The surface covered by this antibody is a strand-built face of the target, edged by loops. It has three kinds of character: a lysine-rich stretch, an aromatic and aliphatic patch, and a pair of glutamates. The target is a SmpA/OmlA family protein from Chryseolinea, and the sequence shown may be only one domain of it. The binder is an antibody Fv, a paired VH and VL.

Target sequence: MRTLPLIIGVFLAWNSVGQPMQDKHRPQFYDSTLNGLRLRDRASIERIMGITDNIVDHETEQTEIVNESGNQLLTMIFHPGDVINEFSEFKIEYNKERKLPKFRIYEKEFITGKGIRLGITKEQLLKTLGEPKEKKQDAWLYYYKQKNGLLYFGNYYFKDEMLDGFWFGEEYP

Starting VH and VL: VH: EVQLVESGGGLVQPGGSLRLSCAASGFTLRYKFMHWVRQAPGKGLEWLGEIYARFGITDYADSVKGRFTISADTSKNTAYLQMNSLRAEDTAVYYCAREEVLESGLVILYWGQGTLVTVSS VL: DIQMTQSPSSLSASVGDRVTITCRASQDIEDYLAWYQQKPGKAPKLLIYSASTLQSGVPSRFSGSGSGTDFTLTISSLQPEDFATYYCQQQDDDKYTFGQGTKVEIK

Folding the sequences together gives this model.
């Protein structure tokens, strides 16, 4: 019989009550939220944006959203398996073409749960996410094959050593 | 009807280069991990590397890193292995293979029939 | 890279024999292990994945066990078509490394 000691307020909880410290398959770069929007979680999107049945453009299978000032563009992408409830990918870039999409979030900037946002340096990204799987000239690429069969990816694009765009998501390979 | 057909093998001199192709049919390469595996005559299987074709993201075995490059052209449904600075020990049958998600895991499930590369003066 | 060590490197057996092949990983790979069979001149064929799950179409005389670092492939009653080379492969990280192989020969 295994008994778990109850230690008040001093130790990290394991997965039954919290994240285990020894999750060797959960990488430092895993980042699943953006301003409270959660990948593959329609309820989080509806809670924050108040949008229900009309958020998906069935011709493009994506939804474009600008921040408060309109200078940043979020593209939420779904795949056929996610069409009912969920957007599986978030792509963030400066709104250089000055698009005027239907939707707006009243936030000053798009920022991930781990604090990634446009304009941070390569050094700041490295400290937050750790080493990428692959570094290309102007892009850092991450991926993680999850136990549930989903592929997590994170792609981070730079201009002048600053984060100029990024794209992260979960997909079925 | 998943098929993988390797081509481009042959005789090449040490220090030379060779590009192998893996033509895929029966599925769309874009959303798949593709792998390259080789087998020297009378020896075991050696994993060489992988690519996720959608983003061109790759990983390599230490033994070939820096000399071999994996790429994919999704418009042609084809993966490639570029081999540079070839050595006699690179003589092998080269397979391409496709990863699949099964009920409880990821696995290399589909294999081509291989193409022979001989590195000899 | 995660190293996979198979034992034995070769063995001789007769039809009807129980054959056991072991595979050891250099680190904990949970159950992310596959077994392949390869006959001369042919591509490998998947037998078992996730350490113990039998692939569709593979005879029930094949079984796999183990987790962590130590894994076993068992052929309960060797048949003439089972004379081949067997490989384990880890799938825990993105560098799907193989063991060196075990050749099963007719005695």
């Amino acid at each position: 019989m295994r008994t778990l000691p109850l230690i008040i307020g001093v130790f990290l909880a394991w997965n039954s009550v919290g994240q285990p410290m020894q999750d060797k398959h959960r990488p430092q770069f895993y980042d699943s939220t953006l301003n409270g929007l959660r990948l593959r979680d329609r309820a989080s999107i509806e809670r924050i944006m108040g949008i229900t049945d009309n958020i998906v453009d069935h011709e493009t299978e994506q939804t474009e959203i600008v921040n408060e000032s309109g200078n940043q563009l979020l593209t939420m992408i779904f795949h056929p398996g996610d069409v009912i409830n969920e957007f599986s990918e978030f792509k963030i870039e400066y709104n250089k073409e000055r698009k005027l999409p239907k939707f707006r979030i009243y936030e000053k900037e798009f920022i991930t749960g781990k604090g990634i946002r446009l304009g941070i340096t390569k050094e700041q990204l490295l400290k937050t996410l750790g080493e990428p799987k692959e570094k290309k000239q102007d892009a850092w690429l991450y991926y993680y094959k999850q136990k549930n069969g989903l592929l997590y990816f994170g792609n981070y694009y730079f201009k002048d050593e600053m984060l100029d765009g990024f794209w992260f998501g979960e997909e079925y390979p | 009807e998943v098929q993988l057909v390797e081509s481009g093998g042959g005789l090449v001199q040490p220090g030379g280069s060779l590009r192998l192709s893996c033509a895929a049919s029966g599925f769309t390469l874009r959303y798949k991990f593709m792998h390259w595996v080789r087998q020297a005559p009378g020896k075991g299987l050696e994993w060489l590397g992988e690519i996720y074709a959608r983003f061109g993201i790759t990983d390599y075995a230490d033994s070939v890193k820096g000399r071999f490059t994996i790429s994919a052209d999704t418009s042609k449904n084809t993966a490639y292995l570029q081999m540079n600075s070839l050595r006699a020990e690179d003589t092998a049958v080269y397979y391409c293979a496709r990863e699949e998600v099964l009920e409880s895991g990821l696995v290399i499930l589909y294999w081509g029939q291989g193409t022979l590369v001989t590195v000899s003066s | 890279d995660i190293q996979m060590t198979q034992s034995p490197s070769s063995l001789s057996a007769s039809v009807g024999d129980r054959v056991t092949i072991t595979c050891r990983a250099s680190q904990d790979i949970e159950d992310y292990l596959a077994w392949y069979q390869q006959k001369p001149g042919k591509a490998p064929k998947l037998l078992i994945y996730s350490a113990s799950t039998l692939q569709s179409g593979v005879p029930s005389r094949f079984s796999g066990s183990g987790s962590g670092t130590d894994f076993t492939l068992t052929i309960s009653s060797l048949q003439p078509e089972d004379f081949a080379t067997y490989y384990c492969q880890q799938q825990d990280d993105d560098k799907y490394t193989f063991g060196q192989g075990t050749k099963v020969e007719i005695k």

Residues are numbered sequentially along each chain, not by an antibody scheme. Structures and outcomes alike are computed, not measured: a prediction model expects these effects, and real binding may differ.

In the starting model, VH supplies most of the contacts. Glu50 and Glu99 pair with target Lys145, Arg54 with target Glu89 and Glu171, and Asp59 with target Lys133. Phe55 lies against target Phe153 and Trp167, while Phe33 and Ile57 cover target Tyr143 and its neighbors. VL borders the lysines and target His25. Each mutant below is compared with the baseline, the best design so far; a mutant predicted to be better becomes the next baseline.

## Trial 1: VH 54 and VL 29

The mutant carries isoleucine in place of VH Arg54 and valine in place of VL Ile29. Arg54, in CDR-H2, forms salt bridges with target Glu89 and Glu171. Ile29, in CDR-L1, has no steady contact with the target.

Relative to the baseline, the pair of substitutions is predicted to make the binder a far poorer binder of the target. The baseline stands. The model cannot place either new side chain with confidence, so no replacement contacts can be read. A likely factor is charge: isoleucine cannot answer the two glutamates. The double mutant does not separate the two effects.

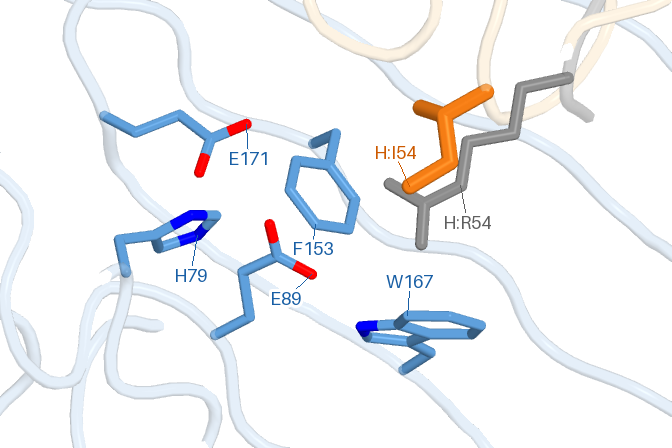
Isoleucine (orange) in place of VH Arg54 (gray), near target Glu89, Phe153, Trp167 and Glu171 (blue). The close-ups each come from a single predicted structure, whose polar contacts are dashed; a bond that most other predictions lack is treated as absent in the text.

## Trial 2: VH 106

The substitution is phenylalanine in place of VH Leu106, in CDR-H3. The leucine rests against target Lys145.

The mutant was evaluated for its effect on binding to the target, and the predicted call is favorable. Phe106 is carried forward in the new baseline. It keeps the contact with target Lys145 and adds one with target Gly149; elsewhere, VL Asp31 gains a salt bridge with target Lys147. The larger aromatic side chain probably covers more of this surface than leucine does.

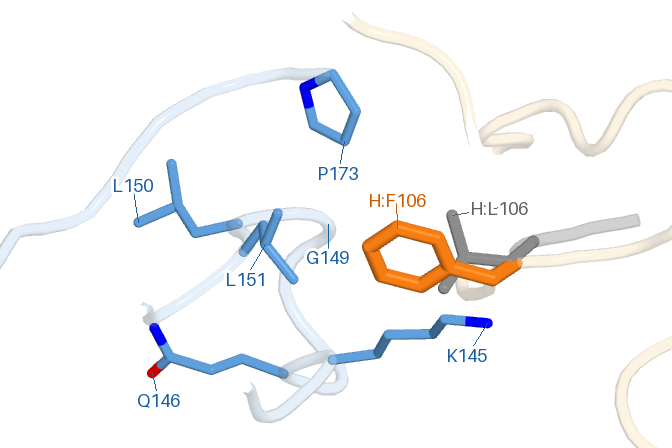
Phenylalanine in place of VH Leu106, with target Lys145, Gly149, Leu150, Leu151 and Pro173.

## Trial 3: VH 58 and VL 92

Here tyrosine stands in place of VH Thr58, and leucine in place of VL Asp92. Thr58, in CDR-H2, hydrogen-bonds to target Glu134 through both its backbone and its side chain. Asp92, in CDR-L3, makes only marginal contact with target His25.

Tyrosine at VH 58 with leucine at VL 92, and binding to the target: the predicted direction is downward. The baseline is retained. Tyr58 keeps the backbone hydrogen bond and lies against target Glu134, but the side-chain hydrogen bond is gone. Leu92 finds no steady partner. VH Lys32 gains a hydrogen bond to the backbone of target Pro173, while VH Ile57 loses target Leu141 and VH Asp59 loses its salt bridge with target Lys133. The lost polar contacts may outweigh the gain, though neither substitution can be blamed alone.

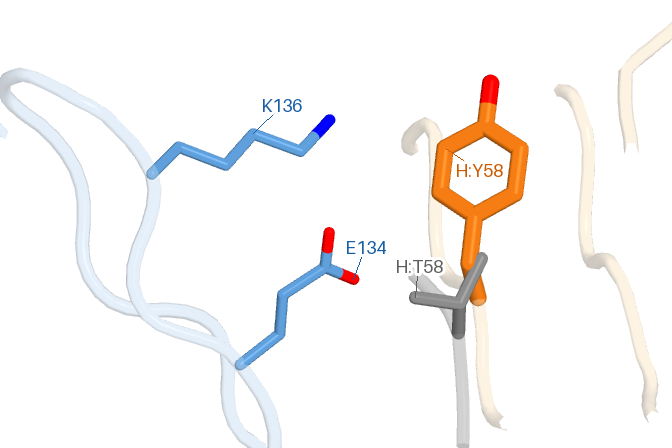
Tyrosine in place of VH Thr58, beside target Glu134 and Lys136.

## Trial 4: VH 55

Asparagine in place of VH Phe55 is the only change. The phenylalanine, in CDR-H2, packs against target Phe153 and Trp167.

The entry for this substitution lists its predicted effect on binding as strongly unfavorable. Phe55 stays. The model gives no reliable position for Asn55, so its contacts remain unknown. The probable reason is polarity: a small amide is a poor substitute for an aromatic ring against two aromatic target residues.

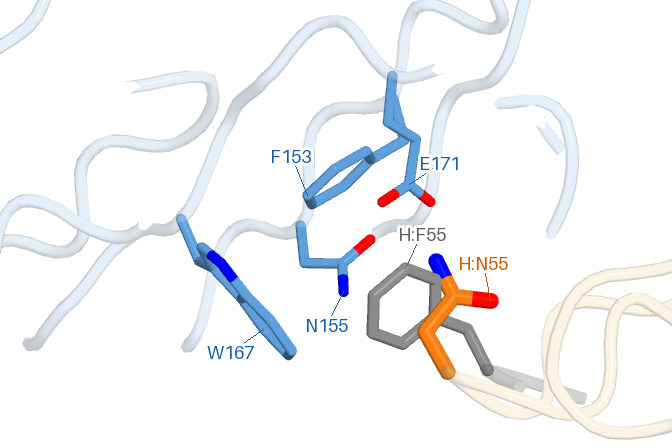
Asparagine in place of VH Phe55, facing target Phe153, Asn155 and Trp167.

## Trial 5: VH 33 and VL 91

The mutant has isoleucine in place of VH Phe33 and asparagine in place of VL Gln91. Phe33, in CDR-H1, contacts target Tyr143, Lys145 and Leu151. Gln91, in CDR-L3, has no steady target contact.

This double mutant is annotated as probably a better binder, and both substitutions enter the new baseline. Ile33 keeps target Lys145 and Leu151 but gives up Tyr143, which VH Tyr52 now contacts. VH Phe106 reaches target Leu151. VL Asp31 loses its salt bridge with target Lys147, and VL Asp94 its packing on target Tyr143. Asn91 touches nothing steadily. The smaller side chain at VH 33 may let neighboring aromatic residues settle better, but the contacts do not settle the matter, nor do they divide the credit.

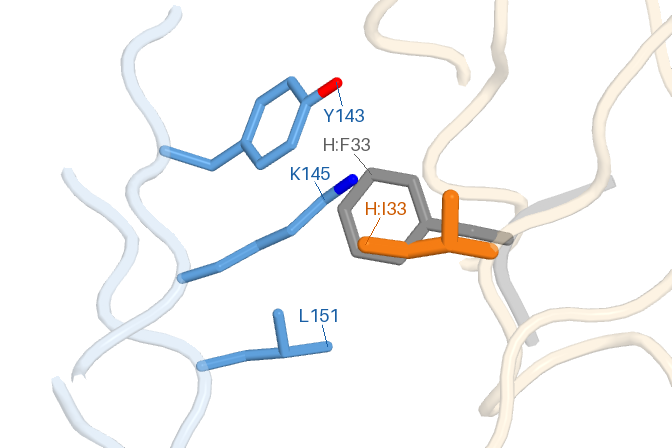
Isoleucine in place of VH Phe33, with target Tyr143, Lys145 and Leu151.

## Trial 6: VH 33

The same position now receives tryptophan in place of VH Ile33, whose contacts are target Lys145 and Leu151.

Relative to the baseline, tryptophan is predicted to make the binder a far poorer binder of the target. Ile33 remains. The model does not settle on a position for Trp33. Its bulk is the likely problem, since this is the largest side chain tried at the site.

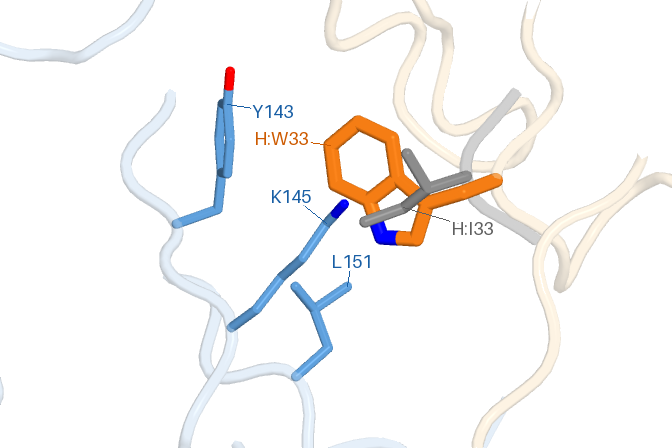
Tryptophan in place of VH Ile33, near target Tyr143, Lys145 and Leu151.

## Trial 7: VH 31 and VH 59

Two VH substitutions are combined: glutamate in place of Tyr31, and glycine in place of Asp59. Tyr31, in CDR-H1, only grazes target Glu171 and Pro173. Asp59, in CDR-H2, forms a salt bridge with target Lys133.

The pair was evaluated for its effect on binding to the target, and the predicted call is neutral. Neither substitution is carried forward. Glu31 sits against target Glu171, an unhelpful pairing of like charges, and Gly59 retains only slight contact with target Lys133. Both changes look unfavorable on paper, and the contacts do not explain why the prediction barely moves.

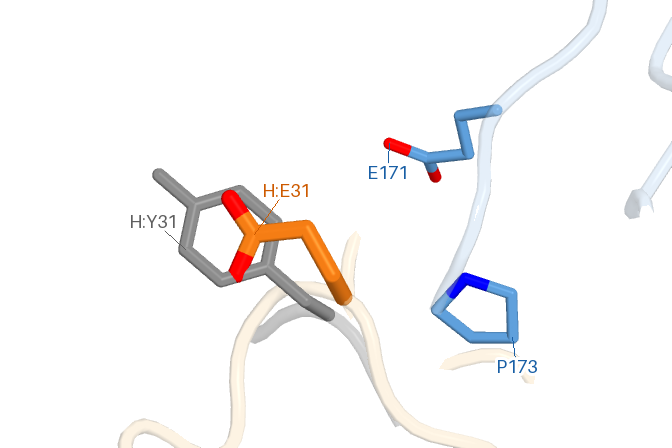
Glutamate in place of VH Tyr31, near target Glu171 and Pro173.

## Trial 8: VH 106

Leucine in place of VH Phe106 restores the starting residue within the current baseline. There, Phe106 touches target Lys145, Gly149, Leu150, Leu151 and Pro173.

Leucine at VH 106 and binding to the target: the predicted direction is downward. Phe106 is kept. Leu106 holds only target Lys145. The loss of aromatic surface against the other four residues is the likely reason, and no second substitution complicates the reading.

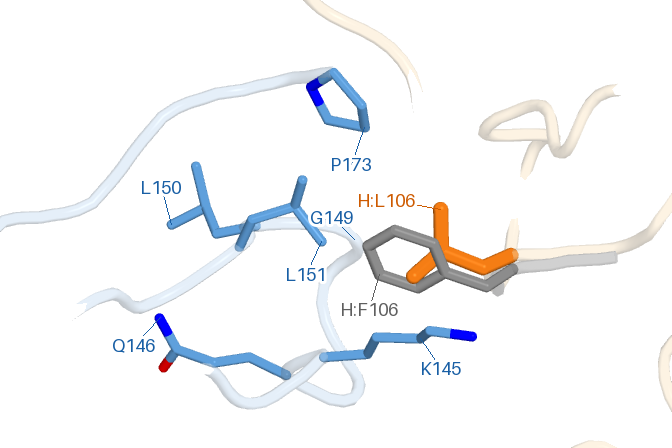
Leucine in place of VH Phe106, with target Lys145, Gly149, Leu150, Leu151 and Pro173.

## Trial 9: VH 55 and VH 99

Asparagine in place of VH Phe55 returns, now joined by tyrosine in place of VH Glu99. Phe55 packs on target Phe153 and Trp167; Glu99, in CDR-H3, packs on target Lys145 and forms a salt bridge with it.

The entry for this double mutant lists its predicted effect on binding as strongly unfavorable. The baseline is unchanged. Neither new side chain has a dependable modelled position. Asn55 alone already gives a large predicted loss, plausibly through lost aromatic contact. Tyr99 also removes a negative charge facing a lysine, but its own share cannot be isolated.

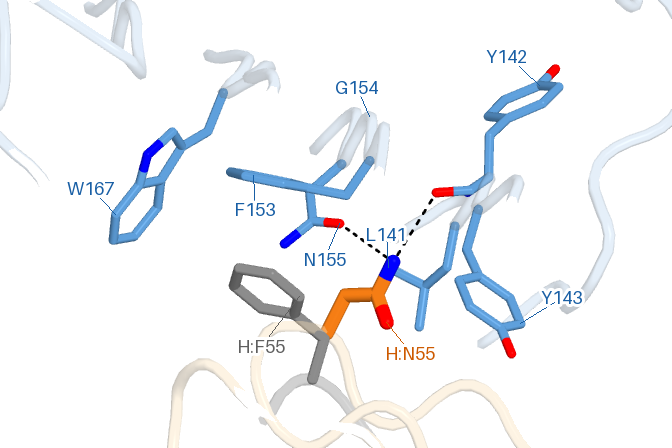
Asparagine in place of VH Phe55, among target Tyr143, Phe153, Asn155 and Trp167.

## Trial 10: VH 31 and VH 57

The mutant carries asparagine in place of VH Tyr31 and valine in place of VH Ile57. Tyr31 has only slight contact with target Glu171 and Pro173. Ile57, in CDR-H2, packs on target Lys133, Leu141 and Tyr143.

The annotation reads: probably a better binder. Both substitutions join the baseline. Asn31 hydrogen-bonds to the backbone of target Tyr172 and packs on target Pro173. Val57 keeps all three of its predecessor's contacts. VH Arg30 gains a salt bridge with target Glu171. The new polar contacts around CDR-H1 are the likeliest source of the gain, although the paired design leaves valine's part open.

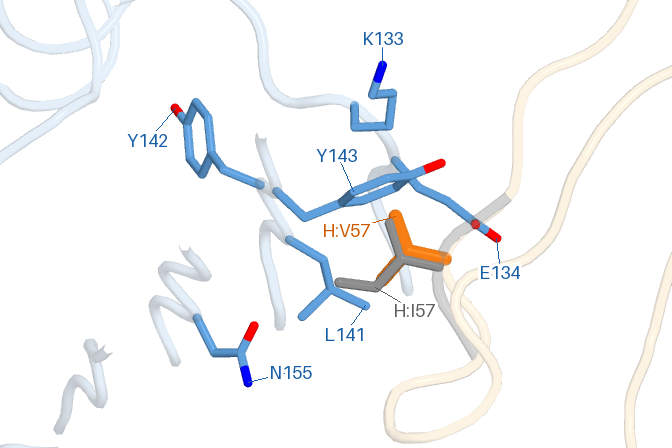
Valine in place of VH Ile57, with target Lys133, Leu141 and Tyr143.

## Trial 11: VL 96

Threonine in place of VL Tyr96 tests CDR-L3. The tyrosine hydrogen-bonds to target Lys145.

Relative to the baseline, the mutant is predicted to be an equivalent binder of the target. Tyr96 is retained. Thr96 makes no steady contact, and VL Tyr32 no longer packs on target His25. The tyrosine's hydrogen bond probably contributes little, perhaps because VH Glu50 and Glu99 already engage the same lysine.

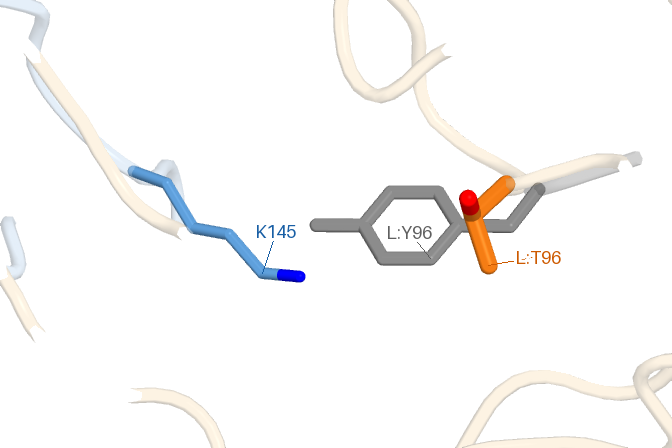
Threonine in place of VL Tyr96, near target Lys145.

## Trial 12: VH 54 and VL 32

Leucine in place of VH Arg54 is paired with valine in place of VL Tyr32. Arg54 bridges to target Glu89 and Glu171 and also packs on the latter. Tyr32, in CDR-L1, packs on target His25 and Lys147.

The double mutant was evaluated for its effect on binding to the target, and the predicted call is strongly unfavorable. The baseline holds. Leu54 makes no steady contact, and Val32 only skims target Lys147. VH Arg30 shifts its salt bridge from target Glu171 to Glu89, VH Tyr52 packs on target Phe153, and VL Glu30 pairs with target Lys147. VH Asn31 loses its hydrogen bond to the backbone of target Tyr172, and VH Ile33 its contact with target Tyr143. Losing the arginine's charge beside two glutamates is a likely contributor, but the substitutions remain entangled.

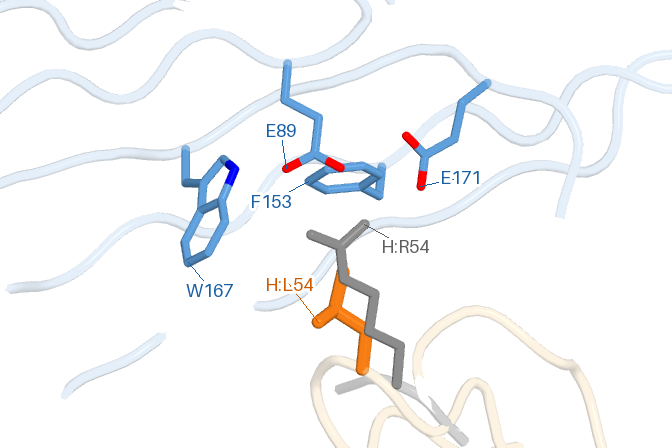
Leucine in place of VH Arg54, near target Glu89, Phe153, Trp167 and Glu171.

## Trial 13: VL 32

Glutamate in place of VL Tyr32 changes this position alone. The tyrosine packs on target His25 and Lys147.

Glutamate at VL 32 and binding to the target: no predicted change in direction. The tyrosine stays in the baseline. Glu32 forms a salt bridge with target Lys147, as does VL Glu30, while VL Asp92 loses its hydrogen bond to target His25. The new charge pairing probably offsets the lost contacts.

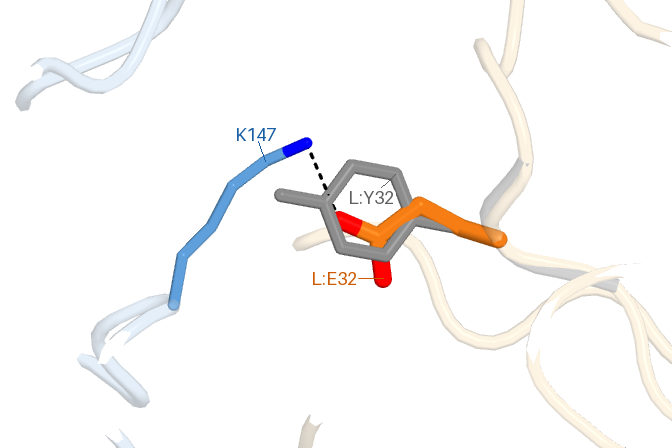
Glutamate in place of VL Tyr32, near target Lys147, with the old binder laid onto the new pose.

## Trial 14: VH 54

Tyrosine in place of VH Arg54 is now tested by itself. The arginine's partners are again target Glu89 and Glu171.

The entry for this substitution lists its predicted effect on binding as strongly unfavorable. Arg54 is kept. Tyr54 packs on target Glu89 and hydrogen-bonds to it, but leaves Glu171; VH Ile33 also loses target Tyr143. A neutral side chain probably cannot replace a positive charge shared between two acids.

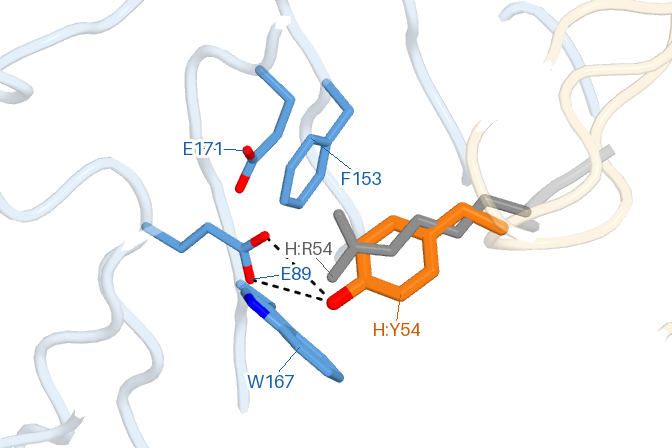
Tyrosine in place of VH Arg54, with target Glu89 and Glu171.

## Trial 15: VH 105

Tryptophan in place of VH Gly105 adds bulk to CDR-H3. The glycine has only fleeting contact with target Lys147.

The annotation reads: probably a neutral change. Gly105 remains. Trp105 finds no steady target contact, although neighboring VH Ser104 now packs on target Asn148. The large ring probably gains nothing because it does not engage the target.

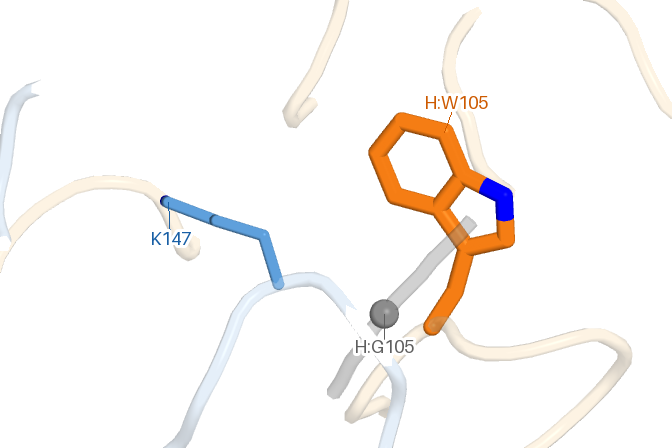
Tryptophan in place of VH Gly105, near target Lys147.

## Trial 16: VH 55 and VH 104

The mutant combines leucine in place of VH Phe55 with glutamate in place of VH Ser104. Phe55 packs on target Phe153, Asn155 and Trp167, and its backbone hydrogen-bonds to target Lys136. Ser104, in CDR-H3, has slight contact with target Lys147.

Relative to the baseline, this pair is predicted to make the binder a far poorer binder of the target. Neither substitution is adopted. Leu55 still packs on target Phe153 and Trp167, but loses Asn155 and the backbone hydrogen bond. Glu104 gains nothing over serine. VH Arg30 loses target Glu171, and VH Ile33 loses target Tyr143 and Leu151. Leucine's lack of an aromatic ring may matter here, though the double mutant cannot prove it.

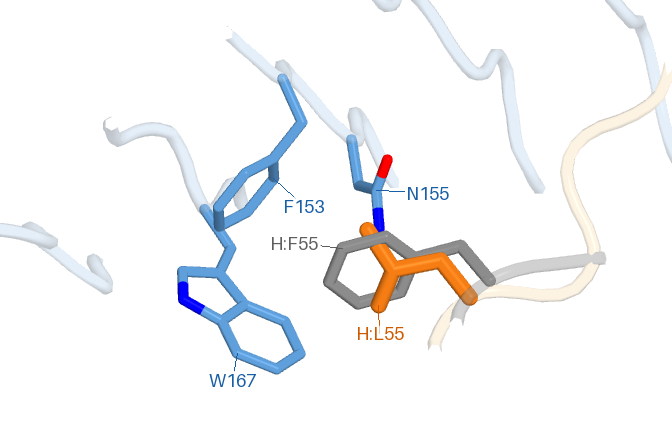
Leucine in place of VH Phe55, against target Phe153, Asn155 and Trp167.

## Trial 17: VH 54 and VH 57

Serine replaces VH Arg54 while isoleucine replaces VH Val57. Arg54 holds target Glu89 and Glu171; Val57 packs on target Lys133, Leu141 and Tyr143.

The double mutant was evaluated for its effect on binding to the target, and the predicted call is unfavorable. The baseline stands. Ser54 keeps a hydrogen bond to target Glu171 but loses both salt bridges. Ile57 makes the same contacts as valine. VH Arg30 loses target Glu171, and VH Phe106 loses Leu150. The missing positive charge is the likelier cause, since the contacts at position 57 are unchanged.

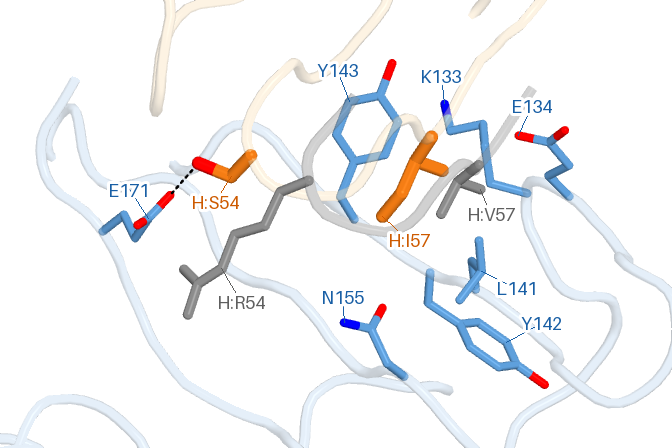
Serine in place of VH Arg54 and isoleucine in place of VH Val57, with target Lys133, Leu141, Tyr143 and Glu171.

## The best design and what the target favors

The best design overall is the baseline set in Trial 10. It differs from the start by Asn31, Ile33, Val57 and Phe106 in VH and Asn91 in VL, and it is predicted to be a far better binder than the starting design.

Final VH and VL: VH: EVQLVESGGGLVQPGGSLRLSCAASGFTLRNKIMHWVRQAPGKGLEWLGEIYARFGVTDYADSVKGRFTISADTSKNTAYLQMNSLRAEDTAVYYCAREEVLESGFVILYWGQGTLVTVSS VL: DIQMTQSPSSLSASVGDRVTITCRASQDIEDYLAWYQQKPGKAPKLLIYSASTLQSGVPSRFSGSGSGTDFTLTISSLQPEDFATYYCQQNDDDKYTFGQGTKVEIK

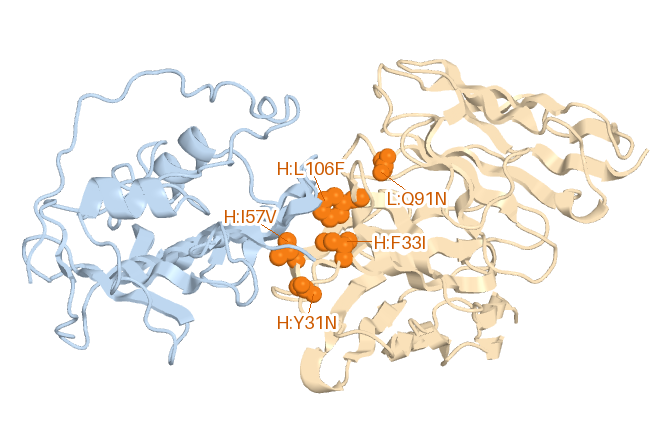
The whole final complex, with the target in pale blue, the binder in pale orange, and the side chains that differ from the start as orange spheres.

The predictions favor a binder that meets each part of this surface in kind. Target Glu89 and Glu171 want a positive charge, supplied by VH Arg54. Every replacement tried there is predicted to be worse, and tyrosine shows a large loss without any accompanying substitution. Target Phe153 and Trp167 want an aromatic residue at VH 55: asparagine alone is strongly unfavorable, and leucine fares badly too, though only in company with another change.

VH 106 also favors phenylalanine over leucine, a preference seen in both directions. VH 33 is better served by moderate size. Tryptophan is strongly unfavorable there, while isoleucine's advantage over phenylalanine comes with a second substitution and is less certain. Asparagine at VH 31 offers useful polar contact at the loop edge, but its benefit is not separated from that of valine at VH 57.

The target's lysines invite acidic partners, and VH Glu50 and Glu99 meet Lys145 in the final model. That is a reading of the contacts: Glu50 is never varied, and Glu99 only alongside a damaging change. Not every contact counts equally, either. VL 32 and VL 96 tolerate the single substitutions tried, and bulk at VH 105 brings no predicted gain. The advice is therefore to protect the arginine and the aromatic anchors in VH first, to avoid neutral residues at VH 54 and oversized ones at VH 33, and to look for freedom in VL.